Minibinder variants against eukaryotic translation initiation factor 3 subunit K

The target is eukaryotic translation initiation factor 3 subunit K from Caenorhabditis elegans.

Target sequence: MSFEKLQKELHEAIEGVNRYNPENVADLAACVQAMVNENKYDKDIVLTILKLYQLNPEKYDEAVVRQVLLKTLMVLPSSDFALAKCLIDTNRLGSQELRRIFDLGAVLESCNFAVFWKLVKGAYKPTTNPNEPFKVPGEVPKMIKPMVGFEDAVKHYACRVISVTFQKIEKKMLSRLLGGASDKEVTALAQSFGWEAKENGDVFFVANHEGTIKTRNIDEKIQFPHVADLLTSIQPPLTL

Starting binder sequence: SDESEKARIREILEVAYEFAKNPEDQEDARMLAELLIEMAKKYPNNKSIRKLIRKGVKELLKEIKKNS

In silico complex, binder last:
């Protein structure tokens, strides 16, 4: 059954007093699976199934919760991931699989795109620190693989961070933030965000982001500490 | 454990408080307030947990009103 059909039926079924009817869990889980397969998203549906798992712990399905968390990462900088994490009961937080998603989320929330791309490409080298978040880094690409459009979502998130943070960016730096994206892909993304190419295409100006036509209503607040982490994670050690 | 649950409650309160500062996130802040009230029901005889939640939700609702 397609996402759009499930979505319509569920919005009708969860409206008003029936919002937390536990009989809807199976249909909500099926809709989450459709979101994964079709690269779609519905905040109300993902929050409703998380709340139903809290109210009905016997119905809890961690596989669906992992899908929900990963989908909320695909809509960063939205606060949906932070909210979804809060809706998971304390007794579930010992799960290694959930912790791995939380650690991936921390990487993305801090705008550490360099580490994200190393994890996805299998190039991440764990530290010997006991607190190393990715002791089995090969599990990250495995959990992302089923998520249709995940890498593209992260590229768009990176561009949104750039559009509210910088007035200009070098094409080489943008390519690194996008996981080594080709000049063709970099240019296409810059054009879709309305950035102006300068210096024979080697620099993009984002100076008109205040006057840019919004593709959606985004009042997302990007914290300046994340910007500092971005600069640190992508800059080469030029002087040393 | 009791301290583990308190730490989780404080973490949720912190997230809810950040949501309450932003008009766009007020509904999400209210959802987290409801979550905390439901968590308190799991501890009918734990005055420490219930006091933490009651105080935190009171401050949260005050912040929501301030920024609405």
């Amino acid at each position: 059954m397609s996402f759009e059909k499930l979505q319509k039926e569920l919005h009708e079924a969860i409206e008003g007093v029936n919002r937390y009817n536990p009989e809807n869990v199976a249909d909500l889980a099926a809709c989450v699976q459709a979101m994964v397969n079709e690269n779609k998203y519905d905040k109300d549906i993902v929050l409703t199934i998380l709340k139903l798992y809290q109210l009905n712990p016997e119905k809890y399905d961690e596989a669906v919760v992992r899908q929900v968390l990963l989908k909320t990462l695909m809509v960063l900088p939205s606060s949906d991931f932070a909210l979804a994490k809060c809706l998971i009961d304390t007794n579930r937080l010992g799960s290694q699989e959930l912790r791995r998603i939380f650690d991936l989320g921390a990487v993305l929330e801090s705008c550490n795109f360099a580490v994200f791309w190393k994890l996805v490409k299998g190039a991440y080298k764990p530290t010997t620190n006991p607190n190393e978040p990715f002791k089995v880094p090969g599990e990250v690409p495995k959990m992302i693989k089923p998520m249709v459009g995940f890498e593209d979502a992260v590229k768009h998130y990176a561009c949104r961070v750039i559009s509210v943070t910088f007035q200009k960016i070098e094409k080489k730096m943008l390519s690194r933030l996008l996981g080594g994206a080709s000049d063709k892909e970099v240019t296409a993304l810059a054009q879709s965000f309305g950035w102006e190419a300068k210096e024979n295409g080697d620099v993009f100006f984002v100076a008109n982001h205040e006057g840019t036509i919004k593709t959606r209503n985004i009042d997302e607040k990007i914290q300046f500490p994340h910007v500092a982490d971005l600069l640190t994670s992508i800059q080469p050690p030029l002087t040393l | 454990s009791d301290e583990s649950e308190k730490a989780r409650i404080r973490e949720i309160l912190e997230v809810a408080y950040e949501f309450a500062k932003n008009p766009e996130d007020q509904e999400d802040a209210r959802m987290l307030a409801e979550l905390l009230i439901e968590m308190a029901k799991k501890y009918p005889n734990n005055k420490s947990i219930r006091k933490l939640i009651r105080k935190g939700v009171k401050e949260l609702l005050k912040e929501i009103k301030k920024n609405s």

All structures and changes in binding described here are predicted, not measured.

1. When D25K/M31F is applied to the starting binder, contact with the target should strengthen. In helix 2, M31 lies against target L47 and L83, whereas F31 meets target L83 and L87. Loop residue K25 rests on target S79, which D25 only grazes. An aromatic ring plausibly suits this leucine patch, although either swap could be responsible. The variant becomes the working design.

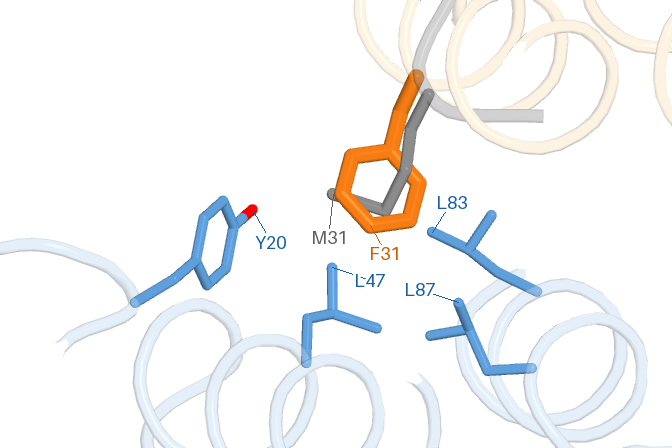
M31F with target Y20, L47, L83 and L87, showing the old side chain in gray, the new one in orange and target residues in blue. Throughout, dashed lines are the polar contacts of just the one model drawn; the text follows the consensus of the predictions, so the two can differ.

2. With N22D/I49L, the binder may well bind the target much as before. Loop position 22 goes from no stable contact to brushing target K221, and position 49 in helix 3 stays off the interface. Binder V15 gains contact with target A82, while binder K42 loses its salt bridge to target D89. Neither swap is kept.

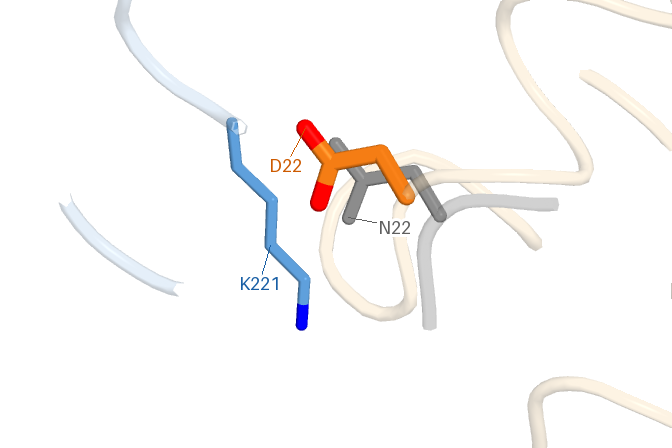
N22D with target K221.

3. Model output for S4A/N46D indicates essentially unaltered binding. Serine and alanine at position 4 both just skim target T90, and loop position 46 makes no lasting contact. The binder shifts, linking its E27 and R30 to target K221 but separating its K42 from target D89, changes that may cancel. The working design stands.

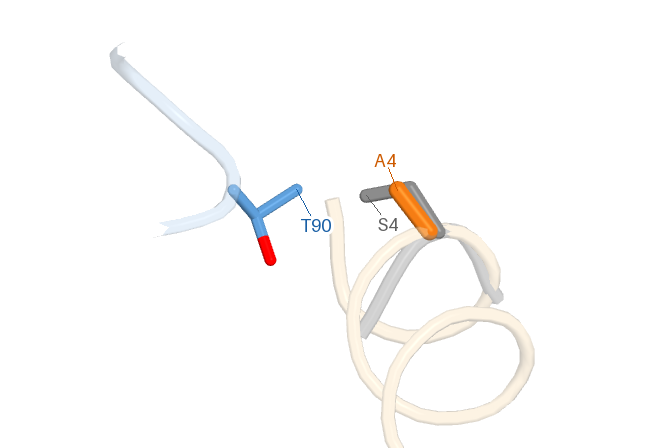
S4A with target T90, the old binder superimposed on the new pose.

4. In the E24Y/D28Q variant, predicted recognition of the target is far poorer than in the working design. Q28 in helix 2 preserves the aspartate's contacts with target S79 and L83 but lacks its salt bridge to target K43. Loop position 24 moves from target I218 to E220, and binder F31 leaves target L83. The lost charge pair is a likely cause, though the tyrosine may contribute. Both swaps are dropped.

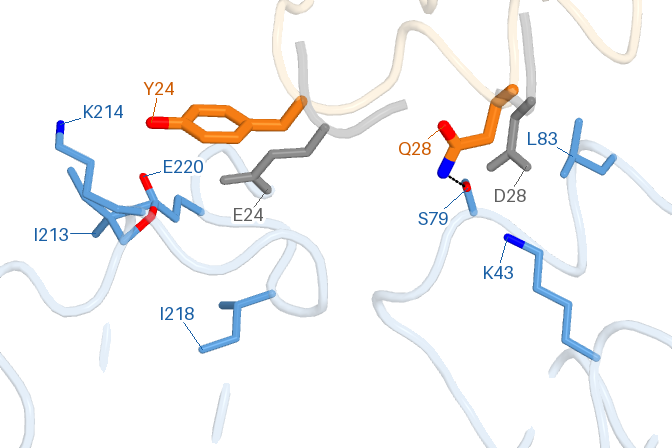
D28Q and E24Y with target K43, S79, L83, I218 and E220.

5. With E18R/E38D, the binder's modelled hold on the target tightens. In helix 1, R18 reaches target E220 and K221, whereas E18 has no stable partner. In helix 2, D38 forms a salt bridge with target K51, which E38 scarcely contacts, so the shorter acid may place its charge better. Binder L35 and K42 also engage target Q54. Both swaps enter the working design, their shares unresolved.

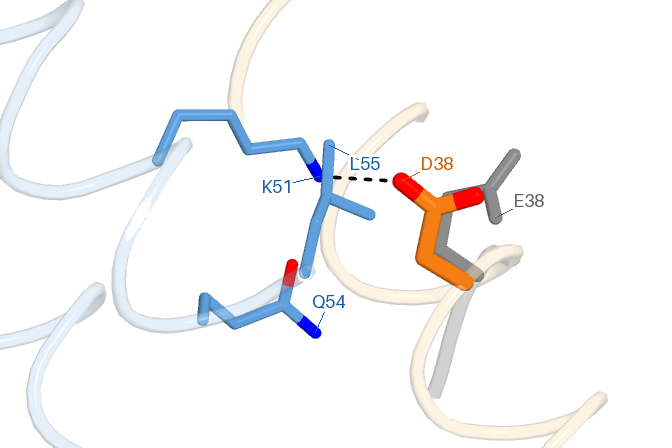
E38D with target K51, Q54 and L55.

6. The predicted affinity of S4A/L35V/I53V is an improvement over the working design. In helix 2, L35 lies against target Q54, C86 and L87; V35 retains the L87 contact and hydrogen-bonds through its backbone to target Q54. Binder A4 still skims target T90, and position 53 stays off the interface. A better fit of the compact valine at 35 is therefore a plausible, though unisolated, explanation. All three swaps are carried forward.

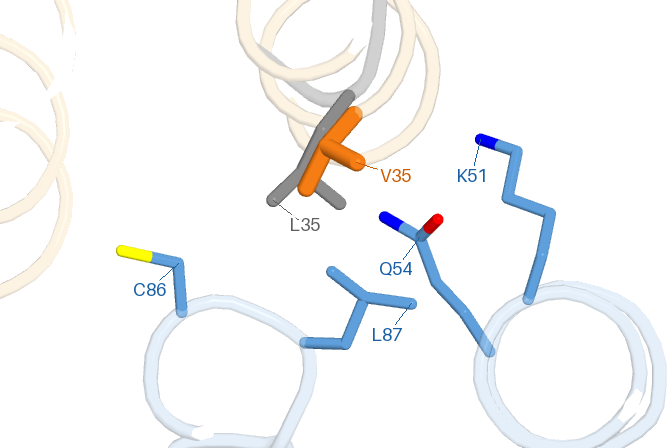
L35V with target K51, Q54, C86 and L87.

7. When V15Y/V35Q is applied, binding is expected to weaken. Position 15 in helix 1 extends its reach from target C86 to A82, K85 and K221, and Q35 hydrogen-bonds to target K51, Q54 and the C86 backbone. However, binder D38 loses contact with target L55, and binder K42 loses its bond to target Q54. The larger residues may unsettle their neighbours despite adding contacts. Neither is retained.

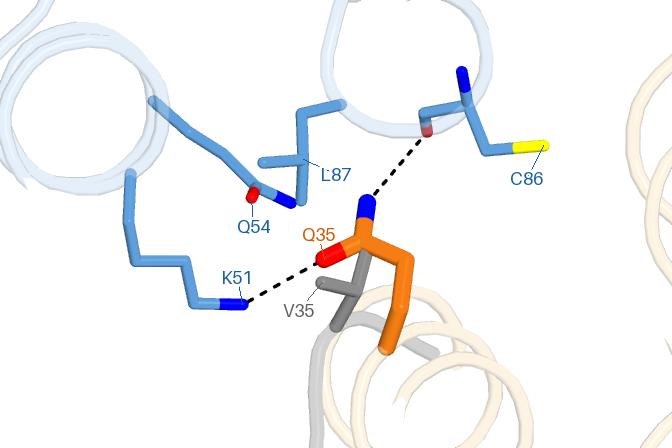
V35Q with target K51, Q54, C86 and L87.

8. With I12M/F19Y, the binder is predicted to bind less avidly. Both helix 1 positions keep their partners: target C86 for position 12, and target S79 and L83 for position 19. Binder V15 comes away from target C86, but binder R8 and E11 gain interactions, so the contacts do not clearly explain the decline. The swaps are discarded.

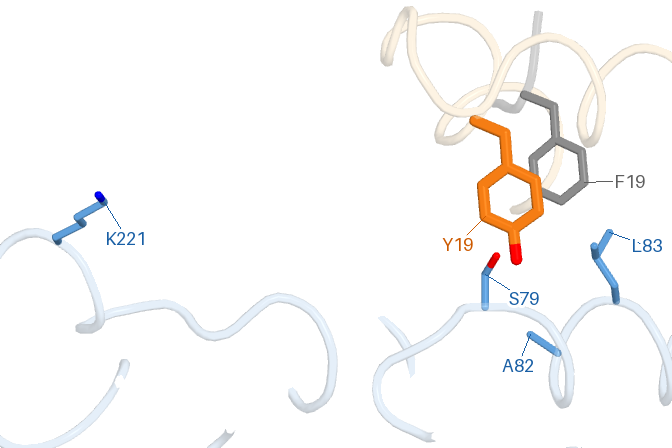
F19Y with target S79, A82, L83 and K221.

9. Model output for F19L/M39R shows binding about unchanged. L19 largely gives up the phenylalanine's packing against target S79 and L83. In helix 2, R39 hydrogen-bonds to target T90 and the I88 backbone, whereas M39 only brushes target Q54. Binder N22 gains contacts around target N217, and binder K42 loses its salt bridge. Gains may offset losses, and the working design stays.

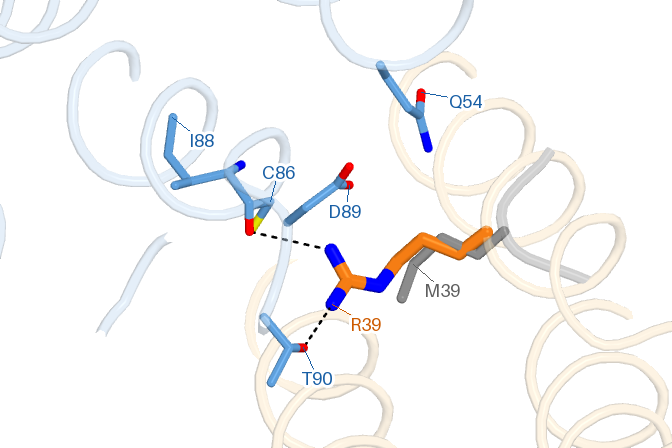
M39R with target Q54, I88, D89 and T90.

10. In the Q26H/K66A variant, computed recognition of the target roughly equals that of the working design. The binder repositions, bringing the previously unengaged position 26 against target I222 and binder R30 against target Q223 and F224. Position 66 in helix 3 has no regular partner either way. The added contacts bring no evident benefit, and the swaps are not adopted.

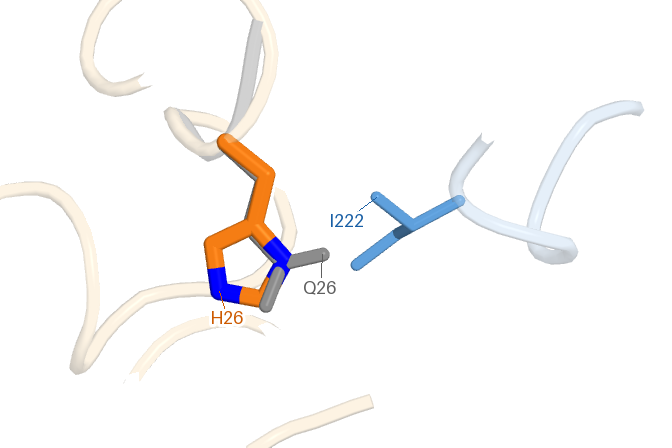
Q26H with target I222, the old binder superimposed on the new pose.

11. With V15M/D28Y, the predicted hold on the target loosens. Y28 touches and hydrogen-bonds to target K43 but, being neutral, cannot reproduce the salt bridge of D28. M15 adds target A82 to the valine's contact with target C86. As in step 4, losing the charge at 28 may outweigh any relief from repulsion by target D80, though bulk at 15 could also matter. Both swaps are set aside.

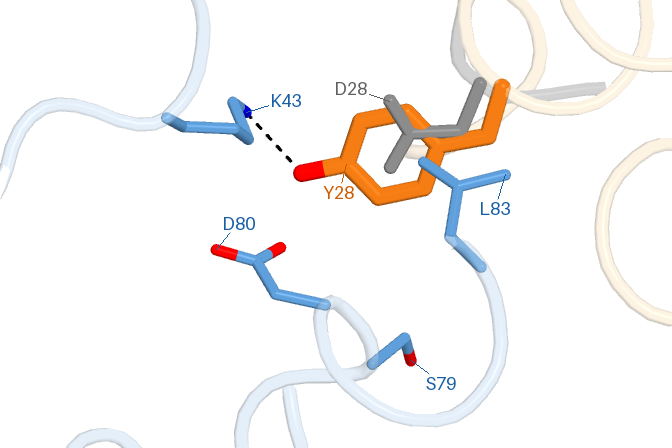
D28Y with target K43, S79, D80 and L83.

12. The computed affinity of I12W/R18Q marks a steep decline from the working design. W12 meets target C86 as isoleucine does, but binder V15 loses that contact, as in step 8, suggesting that the large ring crowds helix 1. Q18 also gives up the arginine's glancing contacts with target E220 and K221. Neither swap is kept.

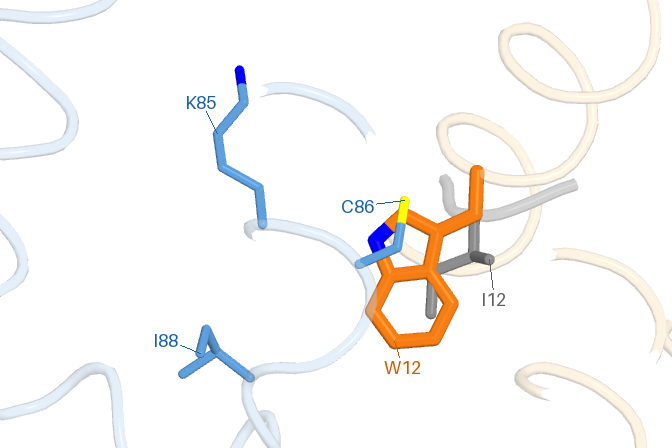
I12W with target K85, C86 and I88.

13. When N22D/K42R is applied, predicted binding persists largely unchanged. R42 in helix 2 maintains the lysine's salt bridge to target D89 but not its hydrogen bond to the target Q54 backbone. D22 loses the asparagine's faint contact with target E220. Either basic residue seems acceptable at 42, and the working design is left as it is.

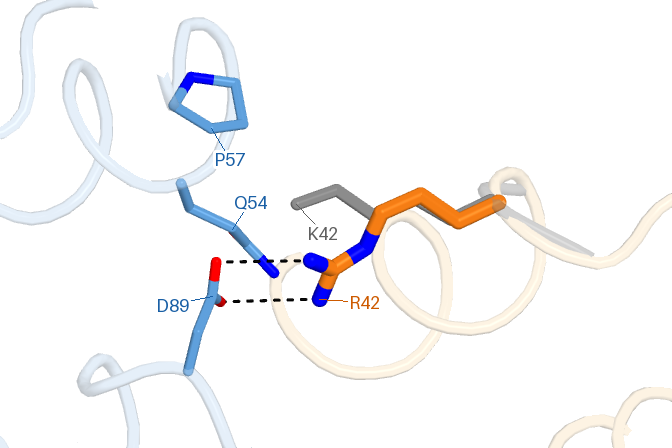
K42R with target Q54, P57 and D89.

14. With R8H/N22D, the binder is expected to bind about as before. In helix 1, H8 keeps the arginine's contacts with target L93 and the I88 backbone, drops the bond to the target K85 backbone and leans on target T90. Binder D22 now sits near the like-charged target D219, while binder R18, E24 and K25 gain contacts that may compensate. The swaps are not carried forward.

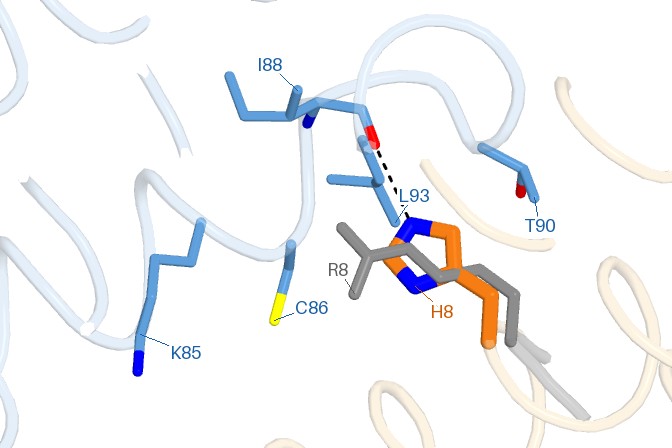
R8H with target K85, I88, T90 and L93.

15. Model output for E24Y/K25H/D38K indicates severely impaired binding. Reversing the charge at 38 removes the salt bridge to target K51 and the packing against target L55. Y24 trades a salt bridge with target R216 for contact with target P236 and P237, and position 25 remains marginal. The binder shifts, also parting its D28 from target K43. The lost charge pairs probably matter, but no single swap can be blamed, and none is kept.

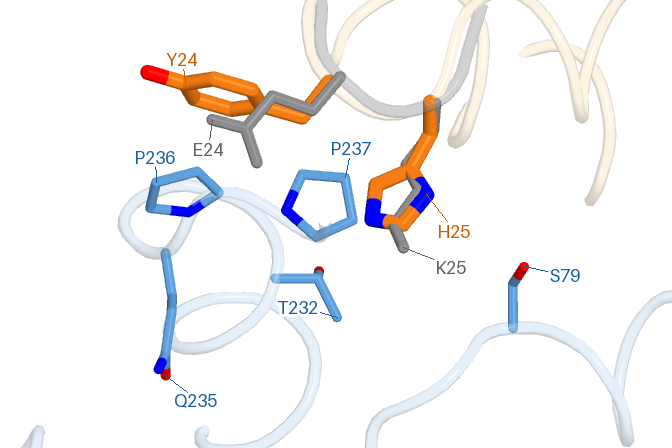
E24Y and K25H with target S79, T232, P236 and P237, the old binder superimposed on the new pose.

The best design overall is that of step 6, which carries S4A/E18R/D25K/M31F/L35V/E38D/I53V. It is predicted to bind far better than the starting binder, and its interface is modelled with confidence.

Final binder sequence: SDEAEKARIREILEVAYRFAKNPEKQEDARFLAEVLIDMAKKYPNNKSIRKLVRKGVKELLKEIKKNS

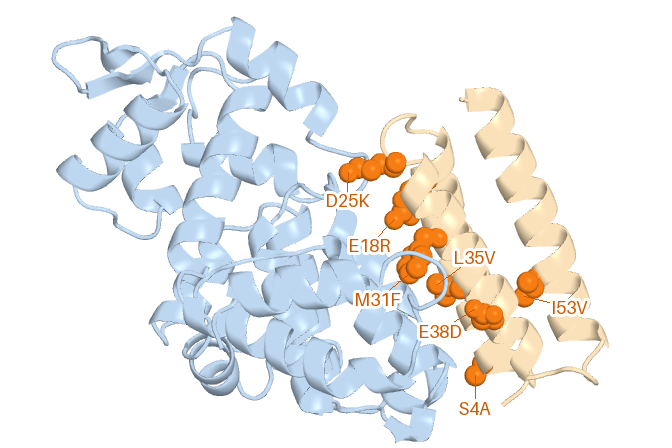
The final complex, with the target in pale blue, the binder in pale orange and side chains that differ from the start as orange spheres.

The predictions favor a binder with a nonpolar face over target L47, L83, C86 and L87. Binder I12, V15 and F19 in helix 1 and F31, L32 and V35 in helix 2 supply it, with an aromatic ring at 31 and compact, branched side chains at 12, 15 and 35. Complementary charges surround this face: binder acids at 24, 28 and 38 pair with target R216, K43 and K51, respectively, and a binder lysine or arginine at 42 pairs with target D89. Binder position 8 offers a hydrogen bond to the target I88 backbone, from either arginine or histidine.

Because the swaps come in groups, single-position preferences remain inferences. The predictions disfavor variants with longer or bulkier residues at binder positions 12 and 15, tyrosine at 19 or 24, glutamine at 35, a neutral residue at 28 or lysine at 38. They favor preserving close nonpolar packing and the salt bridges to target K43 and K51 over simply adding contacts.